Mutating a nanobody against archaeal ribosomal protein S17

The target, archaeal 30S ribosomal protein S17: MATKARKKEAEKNSGKKEAKETESVSCNDIKCPFHGTLSVRGRTFEGRVIKKFPKRAVIEFERVVYSKKYERYSKARTRIHAKLPDCLSSSVKVGDYIQVRECRPLSKIIRFVVLKKTESGKDEKPAGAEK

The starting nanobody: EVQLVESGGGVVQPGGSLRLSCAASGSSSGFDITAWYRQAPGKQRELVALIEGDGDIYSADSVKGRFTISRVNAKDTVYLQMNSLRPEDTALYYCYMDRMSPYYDNDYWGQGTLVTVSS

A model of the two together, with the target as the first chain:
């Protein structure tokens, strides 16, 4: 209604719009939660991107876990492999902080999709290794 | 230990075709991402084409319409069909495979196969 008929899809524009309507990018990704048919629901996580591919991002974050056996706290790393929608592919880079949310299983290990970048990475490396 | 074995590189004239193959030794299945990268002299390694376990394909703009990646699911084998080759496609081509484990890194690189496009 206040979409297609009102506003014509012209072409790409290098000037970015920070509005909630960021659909100026041409996106034909059927697995995009914004422009395709992929539904998202369930848990949401945020983490720093440690690996990036054109259609996938991997985030990692540390959490503190308590060991009853040794009566101490320890750190555990959790990795989430998320589908990277085509419209976000060029804007997400290794080191960025992104938000992912649960969706239907897209593959054996892909059960999350990237929703947005929450913070851009800096010149500093992620904690630890570089790649 | 998994090793990637590449083949199919060589010297070819502009406009020619080559087909690169890469197979994982050791019959280890479970690779999710498979891809070809290339590195020309003096340049950074770049992704050429990638195929995911769900069939999603990516190709770099510089090779779209000319290169086709494919994968045989019954074997951990990936191919790169390169048509209409140009001198700027001259590079060392690397096979890449990744299991995408939620627990640790399981990515592997081949040694590379040289493709030279020259008249």
């Amino acid at each position: 209604m206040a979409t297609k008929a009102r506003k014509k899809e012209a072409e790409k524009n290098s000037g970015k719009k920070e509005a909630k309507e960021t659909e100026s990018v041409s996106c034909n990704d059927i697995k995009c939660p914004f422009h395709g048919t992929l539904s998202v629901r369930g848990r949401t996580f945020e983490g720093r991107v440690i690996k990036k591919f054109p259609k996938r991002a991997v985030i990692e974050f540390e959490r503190v876990v308590y060991s009853k056996k040794y009566e101490r706290y320890s750190k555990a790393r959790t990795r989430i492999h998320a589908k990277l929608p085509d419209c976000l592919s060029s804007s997400v880079k290794v080191g960025d902080y992104i938000q992912v949310r649960e969706c239907r299983p897209l593959s054996k290990i892909i059960r999350f999709v990237v929703l947005k970048k929450t913070e851009s990475g800096k010149d500093e490396k992620p904690a630890g290794a570089e790649k | 230990e998994v090793q990637l074995v590449e083949s199919g590189g060589g010297v070819v004239q502009p406009g020619g075709s080559l087909r690169l193959s890469c197979a994982a030794s050791g019959s280890s299945s479970g690779f999710d991402i498979t891809a070809w990268y290339r590195q020309a002299p003096g340049k950074q390694r770049e992704l050429v084409a990638l195929i995911e376990g769900d069939g999603d394909i990516y190709s770099a703009d510089s090779v779209k319409g000319r290169f086709t990646i494919s994968r045989v699911n019954a074997k951990d084998t990936v191919y790169l069909q390169m048509n209409s080759l140009r001198p700027e496609d001259t590079a060392l081509y690397y096979c890449y495979m990744d299991r995408m484990s939620p627990y640790y890194d399981n990515d592997y690189w081949g040694q590379g196969t040289l493709v030279t496009v020259s008249s």

The site spans strands and loops rich in basic residues, including the target's K31, K51, K55, R56 and R79, alongside F53, P54, H81 and I109. The nanobody meets it with all three CDRs and framework residue L47. Numbering is sequential along each chain, with no antibody scheme applied.

All structures and binding effects here come from computation rather than measurement. Each variant is compared with the parent sequence, the best design up to that point.

1. Y96S with D105N is predicted to leave binding about unchanged. In CDR3, serine gives up the tyrosine's packing on target F53, and asparagine only grazes target K51 and R79, where aspartate makes salt bridges. The contacts don't explain why these losses cost so little.

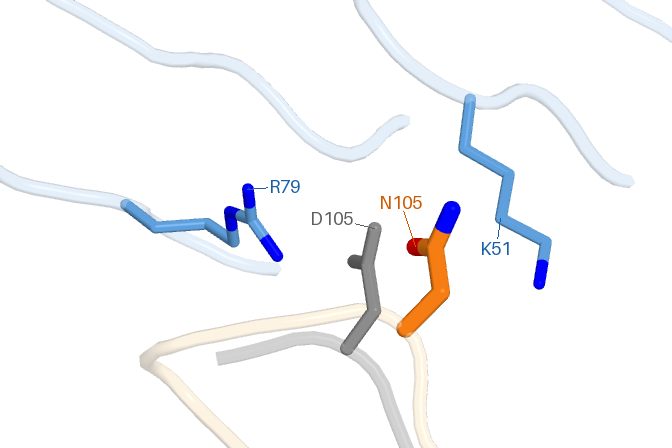
D105N beside target K51 and R79, with the old side chain gray, the new one orange and target residues blue. Dashes in these pictures mark polar contacts in a single prediction; the text goes by what most predictions agree on, which may be fewer bonds.

2. The variant carrying S101R and D107Y comes out level in predicted affinity. CDR3 position 101 stays at the fringe of target H81, while Y107 loses the salt bridge to target K51. Binder D56 and M100 also let go of target K83 and I109, respectively. The parent stays.

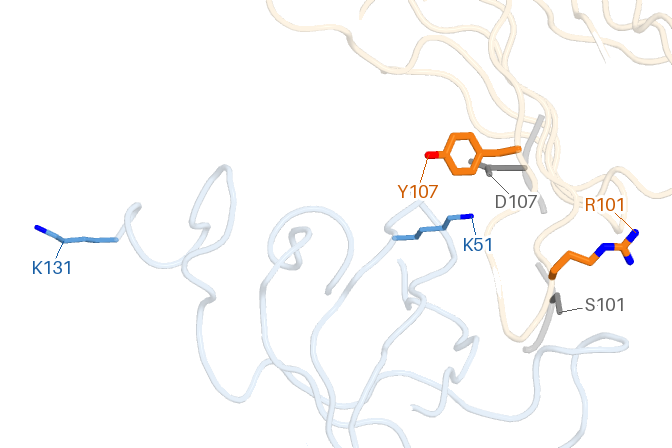
S101R and D107Y, with target K51 and K131.

3. In modelled binding, G53A is neither a gain nor a loss. This CDR2 position makes no steady target contact as glycine or alanine. The salt bridge from binder D56 to target K83 disappears again, apparently at little cost.

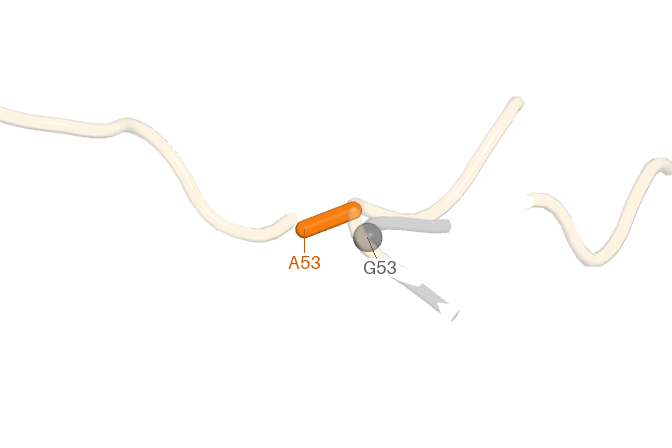
G53A, with no target residue near enough to draw.

4. What M100S and P102Y produce is tighter predicted binding. In CDR3, serine gives up most of methionine's packing against target R56, H81 and I109. Meanwhile, tyrosine replaces a proline that only brushes target R79, and settles against I109. An aromatic ring plausibly suits that hydrophobic side chain, though neither mutation is tested alone. Both enter the parent sequence.

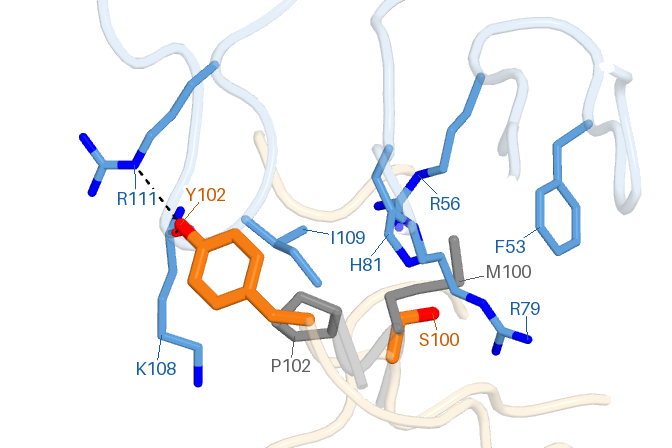
M100S and P102Y amid target F53, R56, R79, H81, K108, I109 and R111.

5. D56M, compared with the new parent, gives looser computed binding. Methionine still lies against target K55 but cannot keep the salt bridge to target K31. Its CDR2 neighbors suffer too: D54 loses its bridge to K31, and E52 its packing on target K55 and R56. The aspartate seems worth keeping despite sitting near the target's like-charged D29.

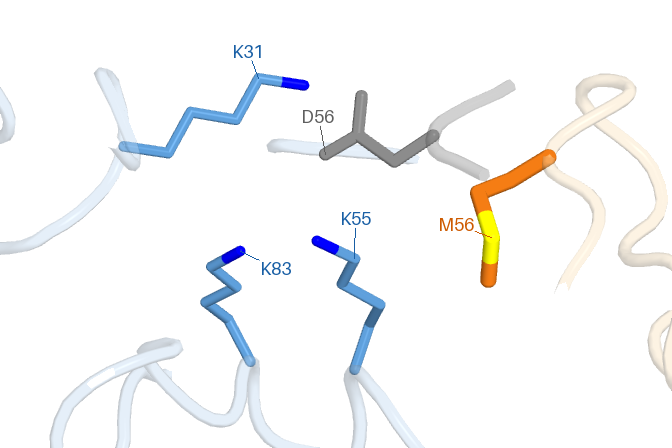
D56M with target K31, K55 and K83.

6. D98Y strengthens predicted binding. This CDR3 aspartate forms a salt bridge with target K51, whereas tyrosine packs against K51, F53 and H81. A broad ring can cover both lysine's hydrocarbon stem and nearby aromatic side chains, which probably outweighs an exposed charge pair. The mutation is carried forward.

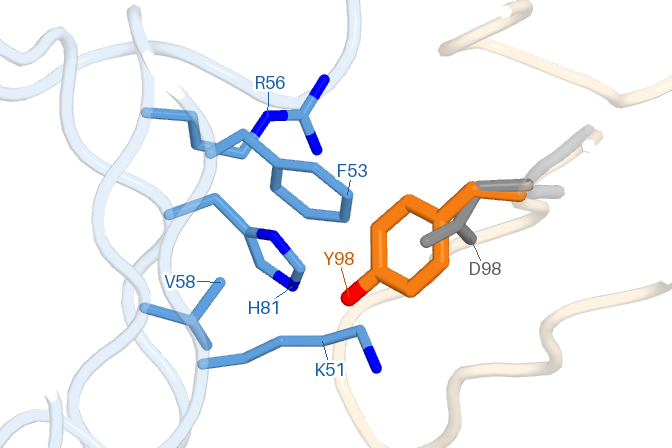
D98Y among target K51, F53, R56, V58 and H81.

7. The L50R variant shows a large loss in predicted affinity. The CDR2 leucine rests on target F53, but with arginine there is no reliable pose from which to read new contacts. A likely cause is that a hydrophobic contact gives way to a positive charge facing an already basic surface.

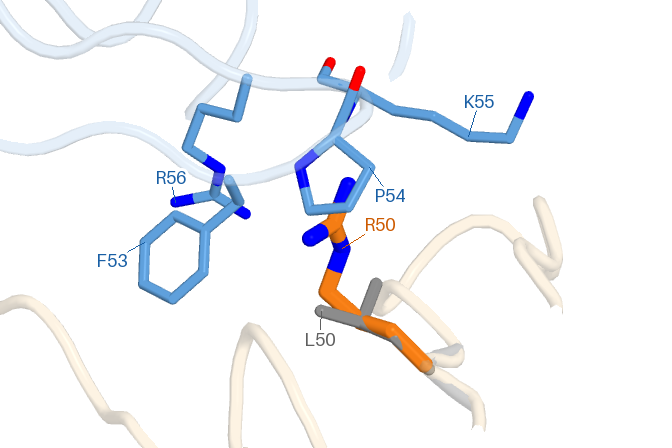
L50R laid onto the parent's pose, with target F53, P54, K55 and R56.

8. Together, T34S, G53A and S101G are a predicted improvement over the parent sequence. Position 34 in CDR1 makes no steady contact either way, and position 53 still only skims target R56 and S107. In CDR3, however, G101 gains a backbone hydrogen bond to target H81, and Y102 forms one with the backbone of target R79. A better-seated loop may explain the gain, but no single mutation can take the credit. All three are kept.

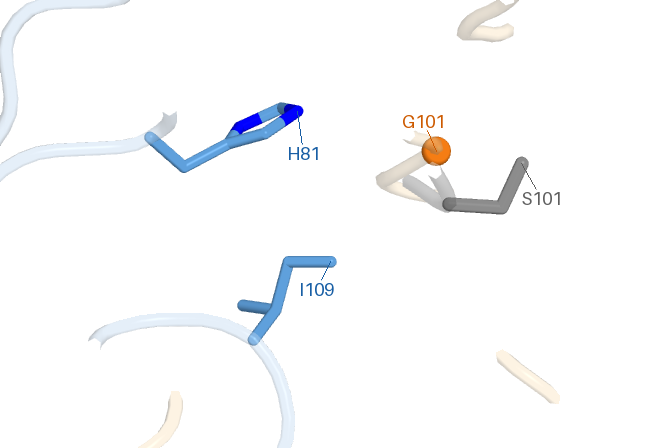
S101G with target H81 and I109.

9. Combining L50N, S100T and G101R produces weaker modelled binding. N50 shifts from target F53 to P54, and T100 keeps its packing but loses the hydrogen bond that the parent's S100 now makes to target R56. The backbone bond at binder position 101 moves from target H81 to R79. Binder Y103 and D105 gain hydrogen bonds to R79 and H81, respectively, but Y102 loses its hold on R79 and I109. The new bonds apparently fail to compensate.

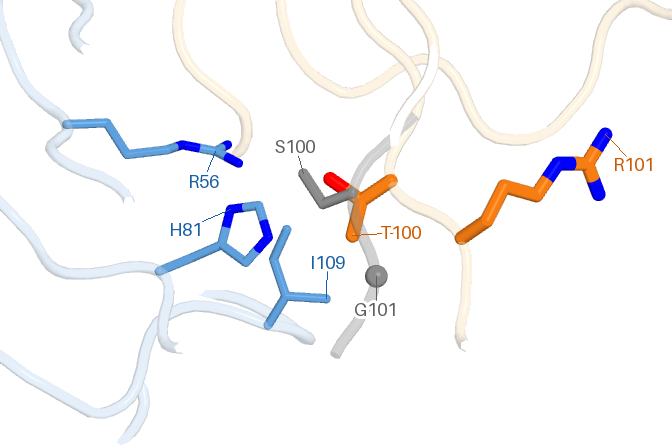
S100T and G101R with target R56, H81 and I109.

10. D56G with Y96L gives much looser predicted binding. Glycine abandons the salt bridge to target K31 and the packing on K31 and K55, leucine scarcely reaches target F53, and binder E52 stops packing on target R56. Since D56M also hurts and Y96S was tolerated in an earlier pair, suspicion falls on losing the aspartate, although Y96L may contribute.

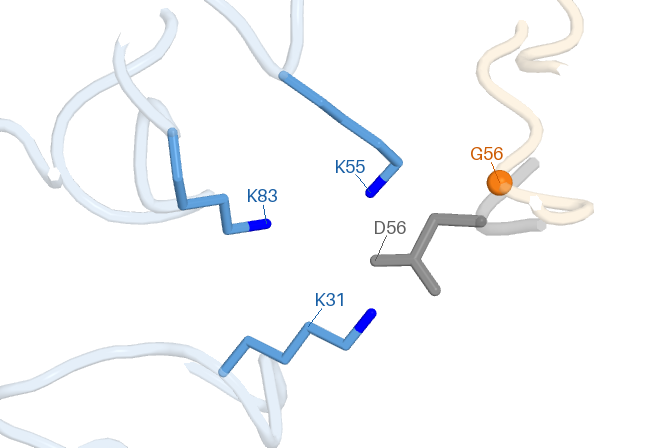
D56G with target K31, K55 and K83.

11. D105I leaves computed binding essentially unchanged. The salt bridge to target R79 goes, and isoleucine finds no steady partner. CDR3 rearranges: S100 takes over from G101 in bonding to target H81, while Y102 leaves target I109, packs on R79 and swaps its backbone-to-backbone bond for another hydrogen bond to R79's backbone. These exchanges may cancel out, and the parent stays.

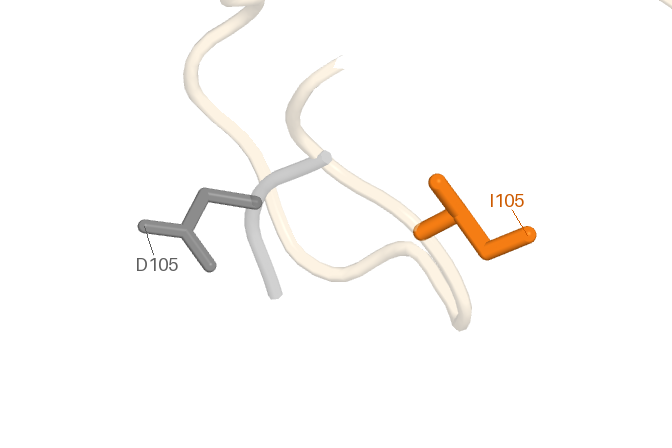
D105I, with the parent laid onto the variant's pose and no target residue close enough to draw.

12. The G101S and Y103Q variant matches the parent in predicted affinity. Serine preserves the backbone hydrogen bond to target H81, so that bond does not require glycine. Position 103 is peripheral, with tyrosine grazing target R77 and R79, and glutamine only R79.

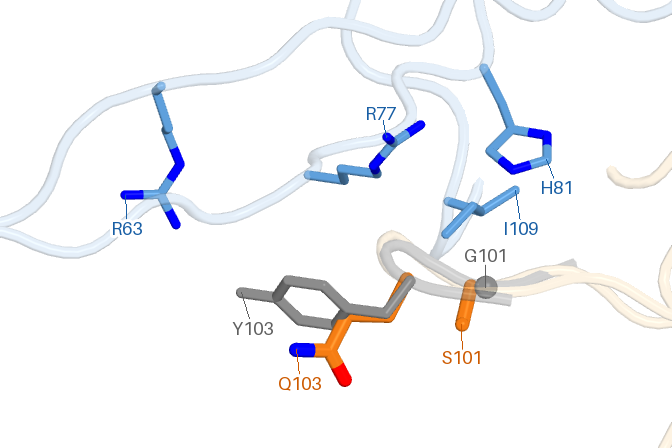
G101S and Y103Q with target R63, R77, H81 and I109.

13. I33D, Y58N and G101K together are a large step backward in modelled binding. In CDR1, D33 trades packing on target F53 and R56 for a salt bridge to R56, while binder D32 moves from R56 to target K108 and I109. N58 still touches target P54, and binder E52 gains a hydrogen bond to target K55's backbone, but K101 loses the bond to target H81. Binder L47 and L50 also come away from P54 and F53. The new polar contacts seem a poor substitute for hydrophobic packing.

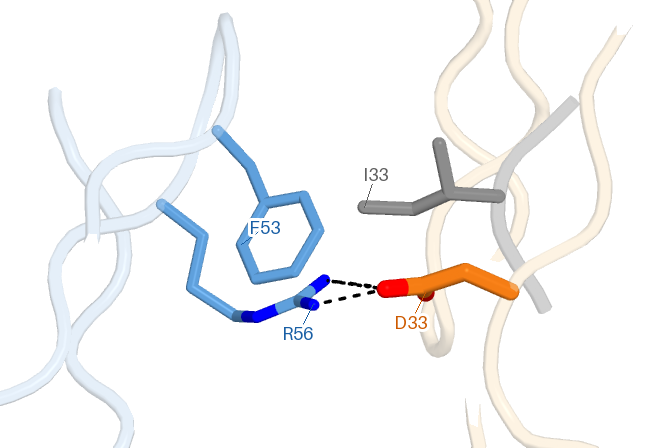
I33D with target F53 and R56.

14. What Y98D and S100L produce is far weaker predicted binding. Aspartate restores the salt bridge to target K51 but surrenders the ring's packing on K51, F53 and H81. Leucine keeps contact with target I109 while losing H81 and the hydrogen bond to target R56. The reversal fits the earlier gain from D98Y, though leucine may add to the damage.

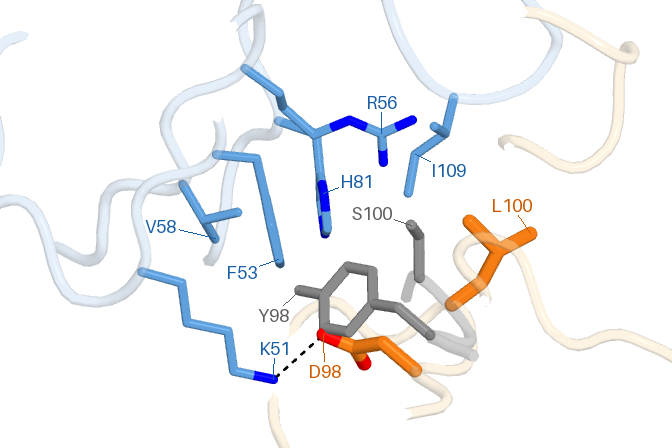
Y98D and S100L amid target K51, F53, R56, V58, H81 and I109.

15. D54P with D107N gives looser computed binding than the parent. Proline in CDR2 loses the salt bridge to target K31, and asparagine in CDR3 reduces the bridge with target K51 to a hydrogen bond. Removing negative charge probably hurts on this basic surface, and proline may also strain the loop. D107Y was tolerated in an earlier pair, which tentatively points to position 54.

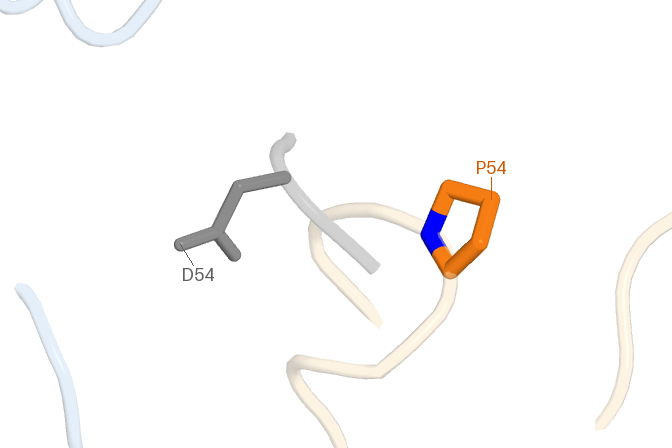
D54P, with the parent laid onto the variant's pose and no target residue within drawing range.

16. Y98D, R99K and D107E together weaken predicted binding. Position 99 has no steady target contact before or after. Binder D98, E107 and D105 all form salt bridges with target K51, yet the tyrosine's packing is gone. Crowding acids around one lysine apparently cannot replace a ring against target F53 and H81.

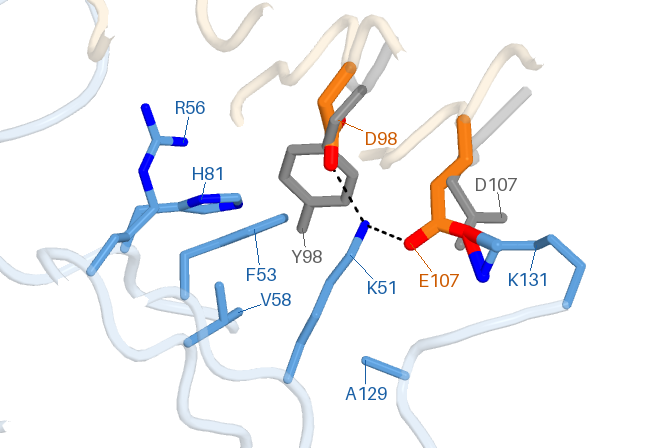
Y98D and D107E with target K51, F53, R56, V58, H81, A129 and K131.

17. The Y103W variant ties with the parent in predicted affinity. Tyrosine lightly brushes target R77 and R79, and the larger tryptophan only R79. As with glutamine, this CDR3 position appears to contribute little.

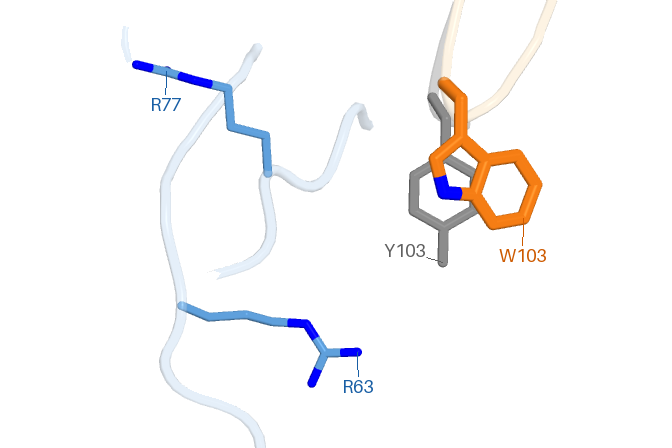
Y103W with target R63 and R77.

The best design overall is variant 8, carrying T34S, G53A, D98Y, M100S, S101G and P102Y. It is predicted to bind far better than the starting nanobody, with a confidently modelled interface.

Its sequence: EVQLVESGGGVVQPGGSLRLSCAASGSSSGFDISAWYRQAPGKQRELVALIEADGDIYSADSVKGRFTISRVNAKDTVYLQMNSLRPEDTALYYCYMYRSGYYYDNDYWGQGTLVTVSS

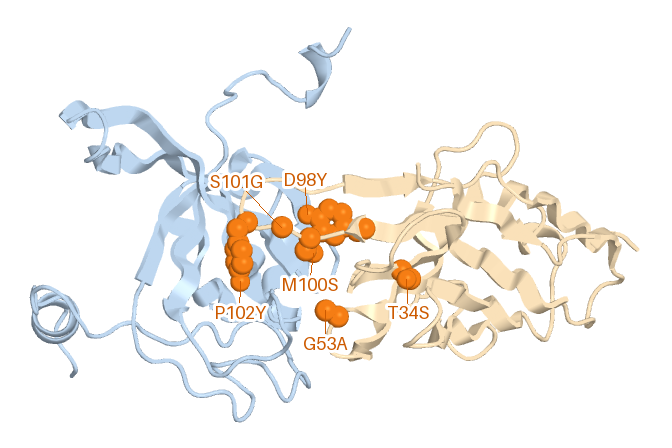
The final complex, with the target pale blue, the binder pale orange and side chains that differ from the start as orange spheres.

For this target, the predictions favor hydrophobic and aromatic packing around F53, supported by well-placed acids. The clearest gain is a tyrosine at binder position 98, against target K51, F53 and H81. Binder I33, L50 and Y96 also cover F53, while L47 and Y58 rest on target P54. In CDR3, the favored combination is a small polar S100, glycine or serine at 101, and Y102, which together hydrogen-bond to target R56, H81 and R79 and pack on I109.

Among the binder's acids, D56 has the best support, pairing with target K31 alongside D54, while D32 and E52 meet target R56. Binder positions 103 and 105 look permissive. The predictions argue against arginine at binder position 50, removing D56, and trading the packing at 98, or probably 33, for another salt bridge, however positive the target's surface looks.